Biochemist: The target is a chemotaxis phosphatase CheX-like domain-containing protein from Helicobacter.

Target sequence: MEVIKESFFEVIKDSISVKPEESIIPLKKGYLTSIEMIGRETNVLLVFNKPFLKTMCLNFLGDENPSDDALEDMARELANLTVGHAKVIAQERKINFNISTPEFLGIRVIKDYDQGIHFRLKGSGHCSIFLRSSK

Starting antibody Fv, numbered sequentially along each chain: VH: EVQLVESGGGLVQPGGSLRLSCAASGFTFSISYMNWVRQAPGKGLEWVGQIENKYHLYTTHYAESVKGRFTISRDDSKNSLYLQMNSLKTEDTAVYYCARQFNKFSGFDYWGQGTTVTVSS VL: DIVMTQTPLSLSVTPGQPASISCKSSQSLVDSNGRNYLNWVLQKPGQSPQRLIYEASKRASGVPDRFSGSGSGTDFTLKISRVEAEDVGVYYCMQSYDGYTFGQGTKLEIK

Co-folded model of the target and the binder:
Amino acid sequence: MEVIKESFFEVIKDSISVKPEESIIPLKKGYLTSIEMIGRETNVLLVFNKPFLKTMCLNFLGDENPSDDALEDMARELANLTVGHAKVIAQERKINFNISTPEFLGIRVIKDYDQGIHFRLKGSGHCSIFLRSSK
Amino acid sequence: EVQLVESGGGLVQPGGSLRLSCAASGFTFSISYMNWVRQAPGKGLEWVGQIENKYHLYTTHYAESVKGRFTISRDDSKNSLYLQMNSLKTEDTAVYYCARQFNKFSGFDYWGQGTTVTVSS
Amino acid sequence: DIVMTQTPLSLSVTPGQPASISCKSSQSLVDSNGRNYLNWVLQKPGQSPQRLIYEASKRASGVPDRFSGSGSGTDFTLKISRVEAEDVGVYYCMQSYDGYTFGQGTKLEIK
Repeated sequence: MEVIKESFFEVIKDSISVKPEESIIPLKKGYLTSIEMIGRETNVLLVFNKPFLKTMCLNFLGDENPSDDALEDMARELANLTVGHAKVIAQERKINFNISTPEFLGIRVIKDYDQGIHFRLKGSGHCSIFLRSSK
Repeated sequence: EVQLVESGGGLVQPGGSLRLSCAASGFTFSISYMNWVRQAPGKGLEWVGQIENKYHLYTTHYAESVKGRFTISRDDSKNSLYLQMNSLKTEDTAVYYCARQFNKFSGFDYWGQGTTVTVSS
Repeated sequence: DIVMTQTPLSLSVTPGQPASISCKSSQSLVDSNGRNYLNWVLQKPGQSPQRLIYEASKRASGVPDRFSGSGSGTDFTLKISRVEAEDVGVYYCMQSYDGYTFGQGTKLEIK
């Protein structure tokens, strides 16, 4: 979890030039993406609300009025960047894993997870990152 | 507003060199993949090369026709993409476009206006 | 290298009528998740290229509903349900599965 948190902070900082604030309030419903840490038997689940994804589309892509497909594409890419960068950070600490291709699961409620960390942006954007055992 | 503005085109003799620039604004350049695509007069589009983002260590890829002669670089602090063209040939005459790529699967979602390179005696 | 072959190379259409462009690749463009790495690009007269379709069937932002993409593997089709005067230009398919390769282009003209 710590490596994923570090990666997420860096990715968001690089994308929009501000760090997200850590929150104690989980976002359990939203744009749900999944990416597997292969060899760790763990799925990383990212949940974004629409305002978060709109902020990312505006700042990362310059897209002021993103389509539903654009929001889904952004959710998948944020998962890819976050966990992909976490892999690099982990390798520096002699921890190795591969990652799957990110999958968009829809606008869903997450029900089962082992751990969660939660973030917000200035305004109404929220994101949560959950770990779930793949066993 | 997304903008990609190419510059540095011109007339050059065979064997010469040119450096093209692409100035980016309105989006996060540092995380984007960036590409060069060219179009010879009256011809179709030809991919020239790509430079990946910082998370992929700025790895570059080139079309076979330009390997060893062209070098792609970027400066994320200046939001700029570059194409260094050496040992130019008449067949390198084209309009050169820079193109943004969001991820490996999305194709090129924004293109600049192009800059013209003419290689002629 | 993956070779992309378009047919027809030229198309003349009465406004309001449909148009169809075929693109074939020398090898499969589908990944293990069923995603097809096929893109359609339009270059209007005197303009820069613009993305129309990605992942074989997804419309880019701002592209009208009359444009649709279909196909999988090696055979892909771009359809325009009712051609308008603003649709004139050259249409390219491009694979993004292994490197990047464009088809020869299909010129669309109005009769």

All structures and binding effects here are computed predictions, not laboratory measurements.

What does VL R35Y do?

Structural biologist: It is predicted to bind far better and becomes the parent sequence. In CDR-L1, the arginine hydrogen-bonds to the target's P102 backbone but sits near another positive charge, target R76. Tyrosine rests against R76 and bonds to the target's F104 backbone, while VL N33 gains a bond to target T101. Replacing repulsion with packing probably helps.

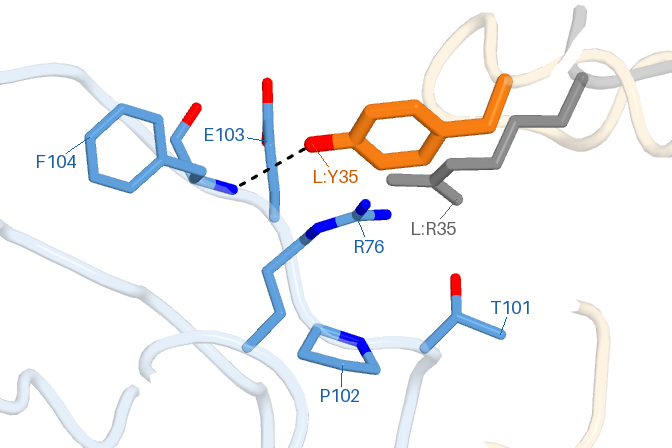
VL R35Y, with the old side chain gray, the new one orange, and target residues including R76, P102 and F104 blue. The close-ups each come from a single predicted structure, whose polar contacts are dashed; some don't hold up in repeat predictions, and the text doesn't count them.

Biochemist: What about VH T28K + VL K58N?

Structural biologist: That variant ranks far worse. VH 28 trades hydrogen bonds to the target's S15 and N59 backbones for one to the D14 backbone. VL 58 loses its salt bridge with target D73 and most contact with D69. Either swap could be responsible.

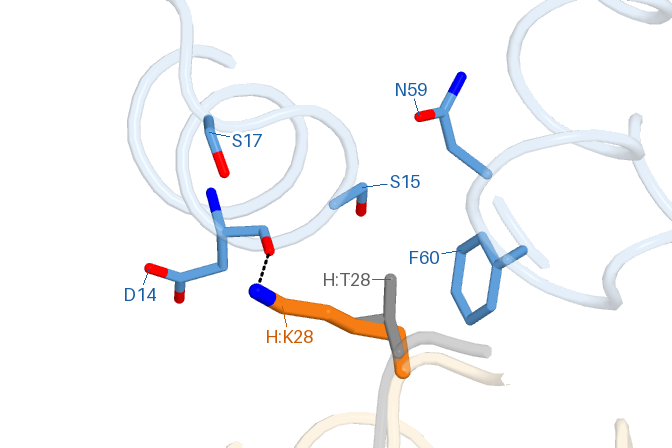
VH T28K beside target D14, S15, N59 and F60.

Biochemist: And VH F27M + VL Y35F?

Structural biologist: Computed binding goes down sharply. VH 27 stops packing against target L61. Phenylalanine at VL 35 still meets target R76 but lacks the hydroxyl that bonds to F104, and VL N33 loses contacts too. Both chains give something up, so I can't apportion the cost.

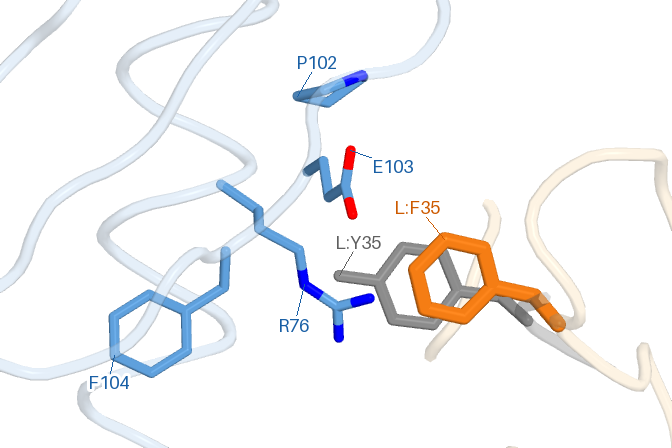
VL Y35F with target R76, E103 and F104.

Biochemist: How does VH Y55F + VL N33D fare?

Structural biologist: It ranks worse. The VH 55 ring stays against target V11, D14 and H85, but its hydrogen bond to D14 disappears. Aspartate at VL 33 loses the bonds to target T101 and contact with E103, and VL Y35 loses its bond to target F104. These polar losses may add up.

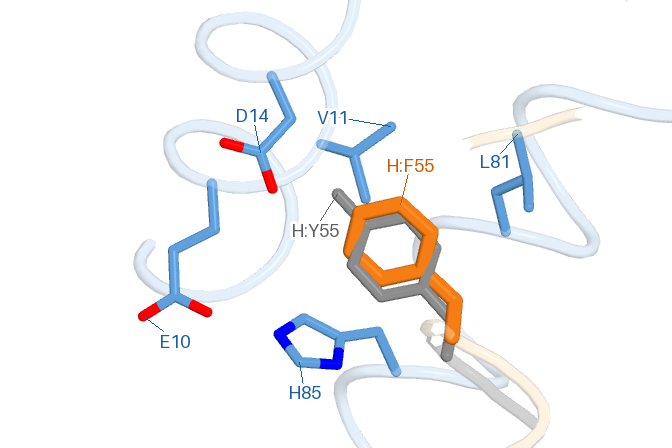
VH Y55F near target V11, D14 and H85.

Biochemist: What happens with VH I31V + VL K58N?

Structural biologist: The pair is predicted to bind worse. The shorter valine keeps target F60 but no longer reaches S15, and VL 58 again gives up its bridge to target D73. Both variants containing VL K58N fall back, suggesting that lysine matters, though neither isolates it.

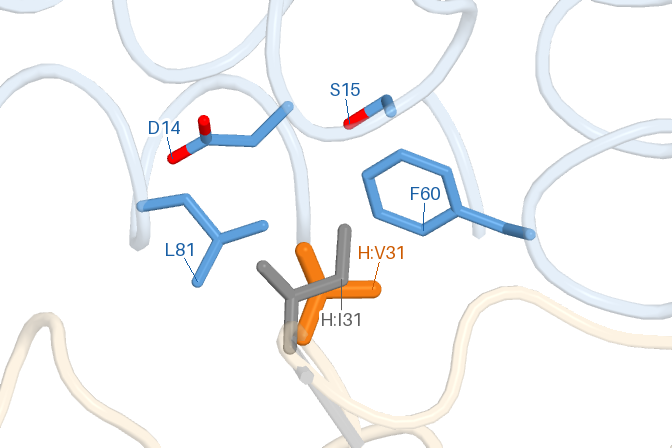
VH I31V alongside target S15 and F60.

Biochemist: And VH H56F?

Structural biologist: Computed binding goes up, and the swap joins the parent sequence. Histidine in this CDR-H2 position only grazes target N80, whereas phenylalanine lies against N80 and G84. Glycine's lack of a side chain plausibly leaves room on the helix for the ring. VH Y33 also gains hydrogen bonds to target E77 and N80, although CDR-H1 loses contacts with target S15.

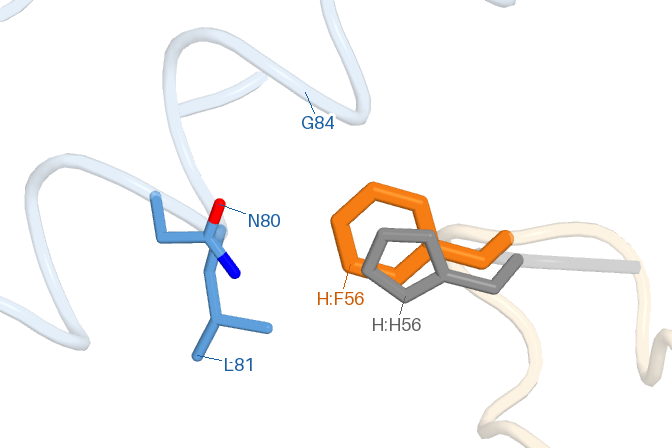
VH H56F with target N80, L81 and G84.

Biochemist: What comes of VH R100L + VL Y37V?

Structural biologist: It ranks better, so both swaps carry forward. Neither new residue holds a steady target contact, although the arginine had packed against target L61 and bonded to its backbone, and the tyrosine had brushed T101. Within CDR-H3, VH F105 gains packing against target E77, while VH F102 loses target D73, M74 and E77. The loop may settle differently, but these contacts don't explain the gain.

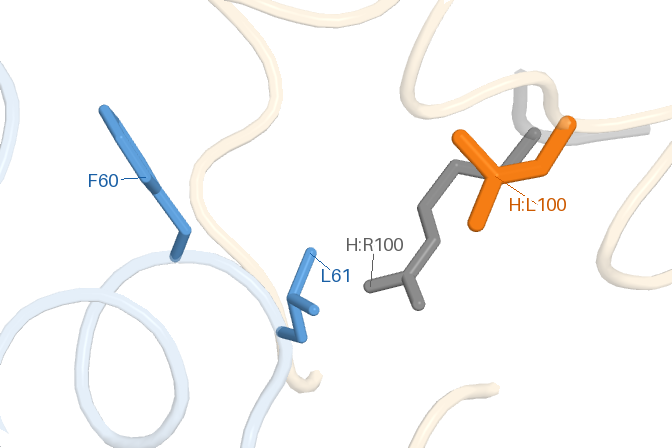
VH R100L beside target F60 and L61.

Biochemist: How about VH F105E?

Structural biologist: This one is predicted to bind worse. The ring spans target R76, E77 and P102, while glutamate contacts only T101. Neighboring binder residues gain hydrogen bonds, but these apparently don't replace the broad aromatic contact.

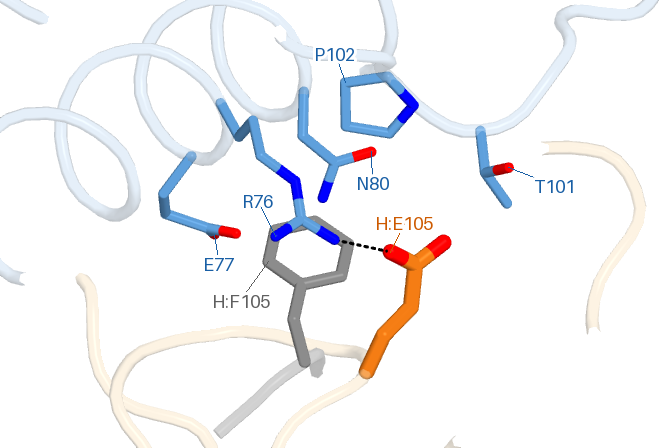
VH F105E among target R76, E77, T101 and P102.

Biochemist: What does VL N33R change?

Structural biologist: It ranks about the same, so the parent sequence stays. Asparagine hydrogen-bonds to target T101 and touches E103. Arginine keeps the T101 backbone bond and adds bonds to target S34 and S100, plus a salt bridge with E103. The cost of ordering and desolvating a long, charged side chain may cancel those gains.

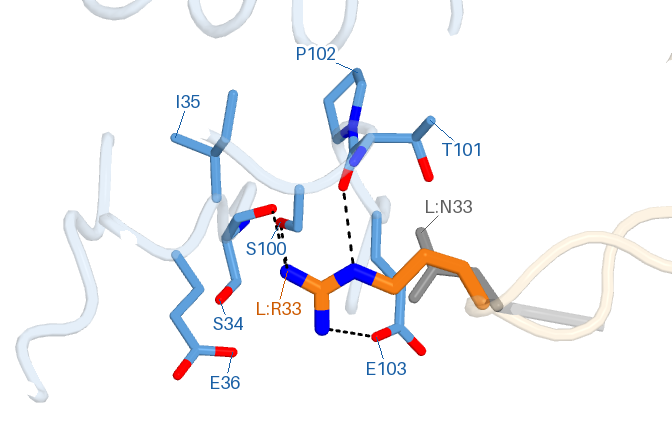
VL N33R with target S34, S100, T101 and E103.

Biochemist: And VL Y35E?

Structural biologist: Computed binding goes down a long way. Packing against target R76 and E103 vanishes, along with the F104 backbone bond, and VL K58 loses its bridge to target D73. Glutamate finds no stable partner, even in target R76, so this site seems to want tyrosine's shape and hydrogen bonding more than either charge.

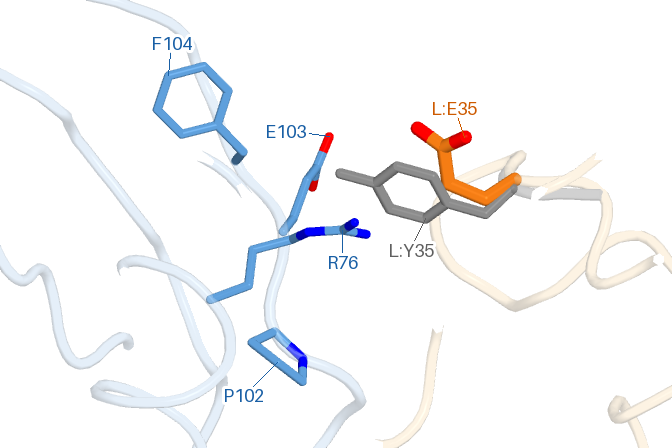
VL Y35E near target R76, E103 and F104.

Biochemist: What about VL Y54K?

Structural biologist: The variant ranks worse. This framework tyrosine both packs against target D73 and hydrogen-bonds to it. Lysine offers a salt bridge instead, perhaps a poor trade because VL K58 already pairs with that aspartate.

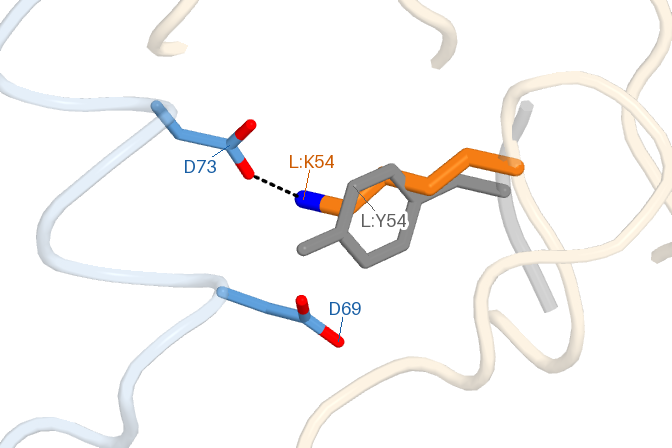
VL Y54K beside target D69 and D73.

Biochemist: Where does VH N53L + VL N33F land?

Structural biologist: It is predicted to bind far worse. VH 53 only skims target L81 with either side chain, though VH F56 shifts from target N80 to L81. Phenylalanine at VL 33 lies against target S100, T101 and E103 without asparagine's hydrogen bonds. The contacts don't clearly account for so large a drop.

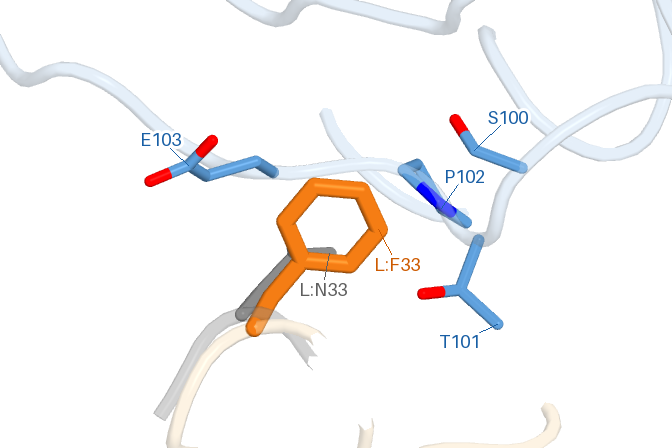
VL N33F with target S100, T101 and E103.

Biochemist: And VH T28P + VH Y55F?

Structural biologist: Computed binding goes down. Proline touches target N59 and F60 but, having neither a hydroxyl nor a backbone NH, loses threonine's bonds to their backbones. VH 55 again keeps its packing and loses the bond to target D14. Either loss could matter.

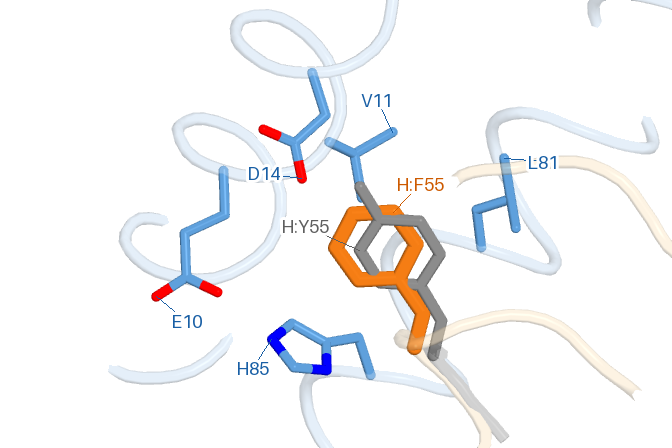
VH Y55F alongside target E10, V11, D14 and H85.

Biochemist: What is the effect of VH N53D?

Structural biologist: It ranks far worse. The asparagine makes only glancing contact with target L81, but aspartate puts a negative charge near target E77, and VH Y33 loses its bond to that glutamate. Repulsion probably disturbs the neighboring interaction.

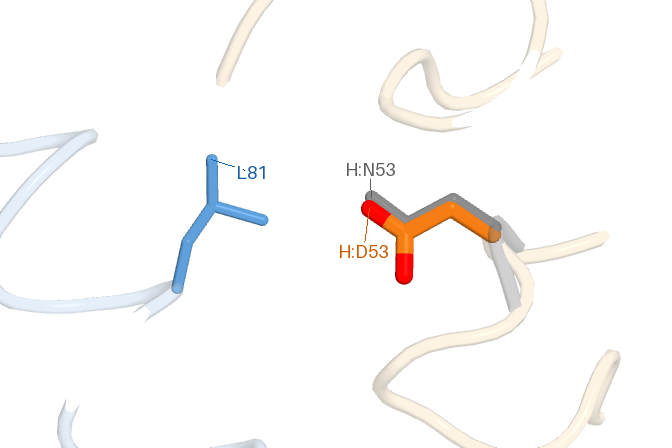
VH N53D near target L81.

Biochemist: How does VL N33P compare?

Structural biologist: Computed binding is essentially unchanged, and the parent sequence keeps asparagine. Proline rests against target T101 and E103 with neither hydrogen bond to T101. Those bonds therefore look dispensable, which cautions against blaming them in the paired swaps.

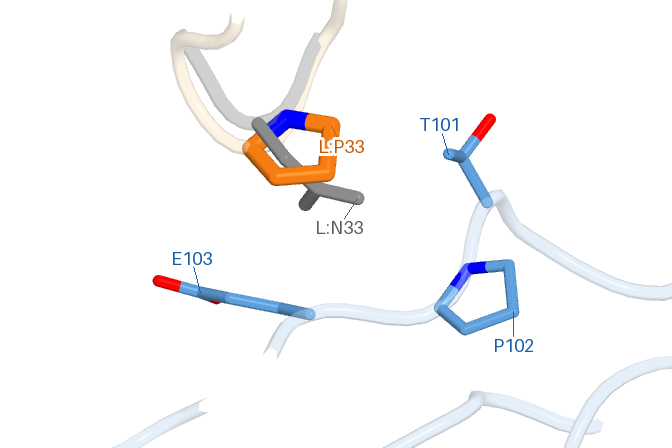
VL N33P beside target T101, P102 and E103.

Biochemist: What about VL E55K?

Structural biologist: That swap is predicted to bind far worse. This CDR-L2 glutamate bridges to target R76 while sitting near the like-charged D73. Lysine reverses the arrangement, pairing with D73 and approaching R76. VL N33 and VL Y35 also lose their hydrogen bonds to the target, so the R76 bridge may help position CDR-L1.

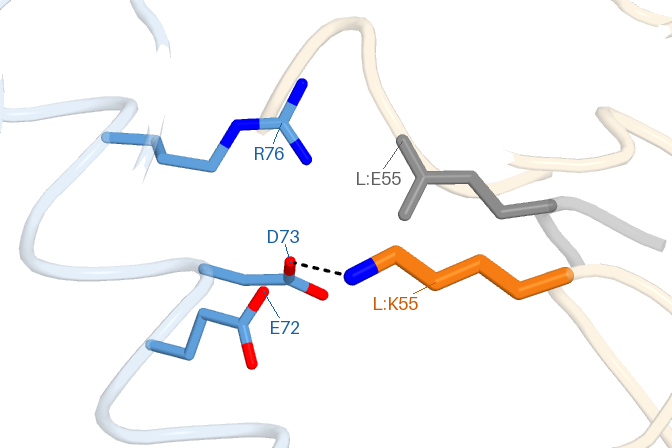
VL E55K with target D73 and R76.

Biochemist: And VH Y33L?

Structural biologist: Computed binding goes down steeply. Tyrosine packs against target E77 and hydrogen-bonds to E77 and N80, while leucine makes no lasting contact. It probably lacks the reach and polar tip this stretch of helix needs.

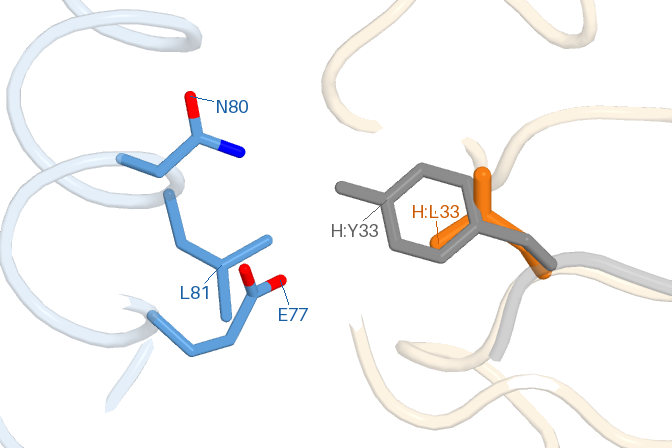
VH Y33L near target E77, N80 and L81.

Biochemist: Which variant ranks best overall?

Structural biologist: The one carrying VH H56F + VH R100L + VL R35Y + VL Y37V. It is predicted to bind far better than the start, with a confidently modelled interface.

Its sequence: VH: EVQLVESGGGLVQPGGSLRLSCAASGFTFSISYMNWVRQAPGKGLEWVGQIENKYFLYTTHYAESVKGRFTISRDDSKNSLYLQMNSLKTEDTAVYYCALQFNKFSGFDYWGQGTTVTVSS VL: DIVMTQTPLSLSVTPGQPASISCKSSQSLVDSNGYNVLNWVLQKPGQSPQRLIYEASKRASGVPDRFSGSGSGTDFTLKISRVEAEDVGVYYCMQSYDGYTFGQGTKLEIK

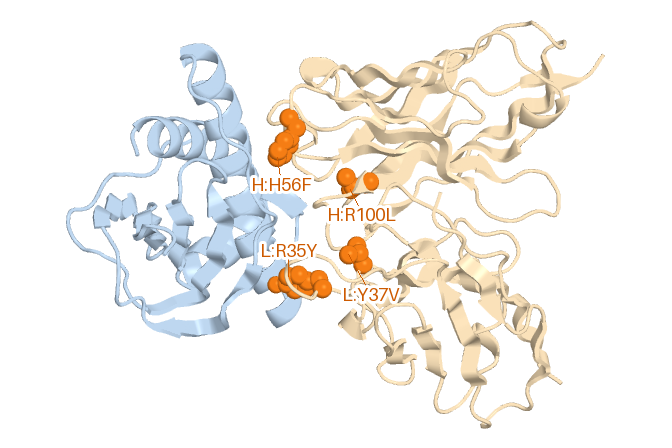
The final complex, with the target pale blue, the binder pale orange, and side chains that differ from the start as orange spheres.

Biochemist: So what does this target want from a binder?

Structural biologist: The predictions favor aromatic side chains around the target's helical stretch from D73 to G84. Tyrosine suits VH 33, VL 35 and VL 54, combining packing with hydrogen bonds, while phenylalanine suits VH 56 and VH 105. Charges do best with VL E55 facing target R76 and, less certainly, VL K58 facing target D73.

Paired swaps also support keeping VH F27, VH T28, VH I31 and VH Y55, and using the smaller, nonpolar VH L100 and VL V37 together. VL 33 accepts asparagine, arginine or proline about equally. The predictions disfavor an acid at VH 53 near target E77, a positive charge at VL 35 or VL 55 near target R76, and trading well-packed rings for charged or shorter side chains.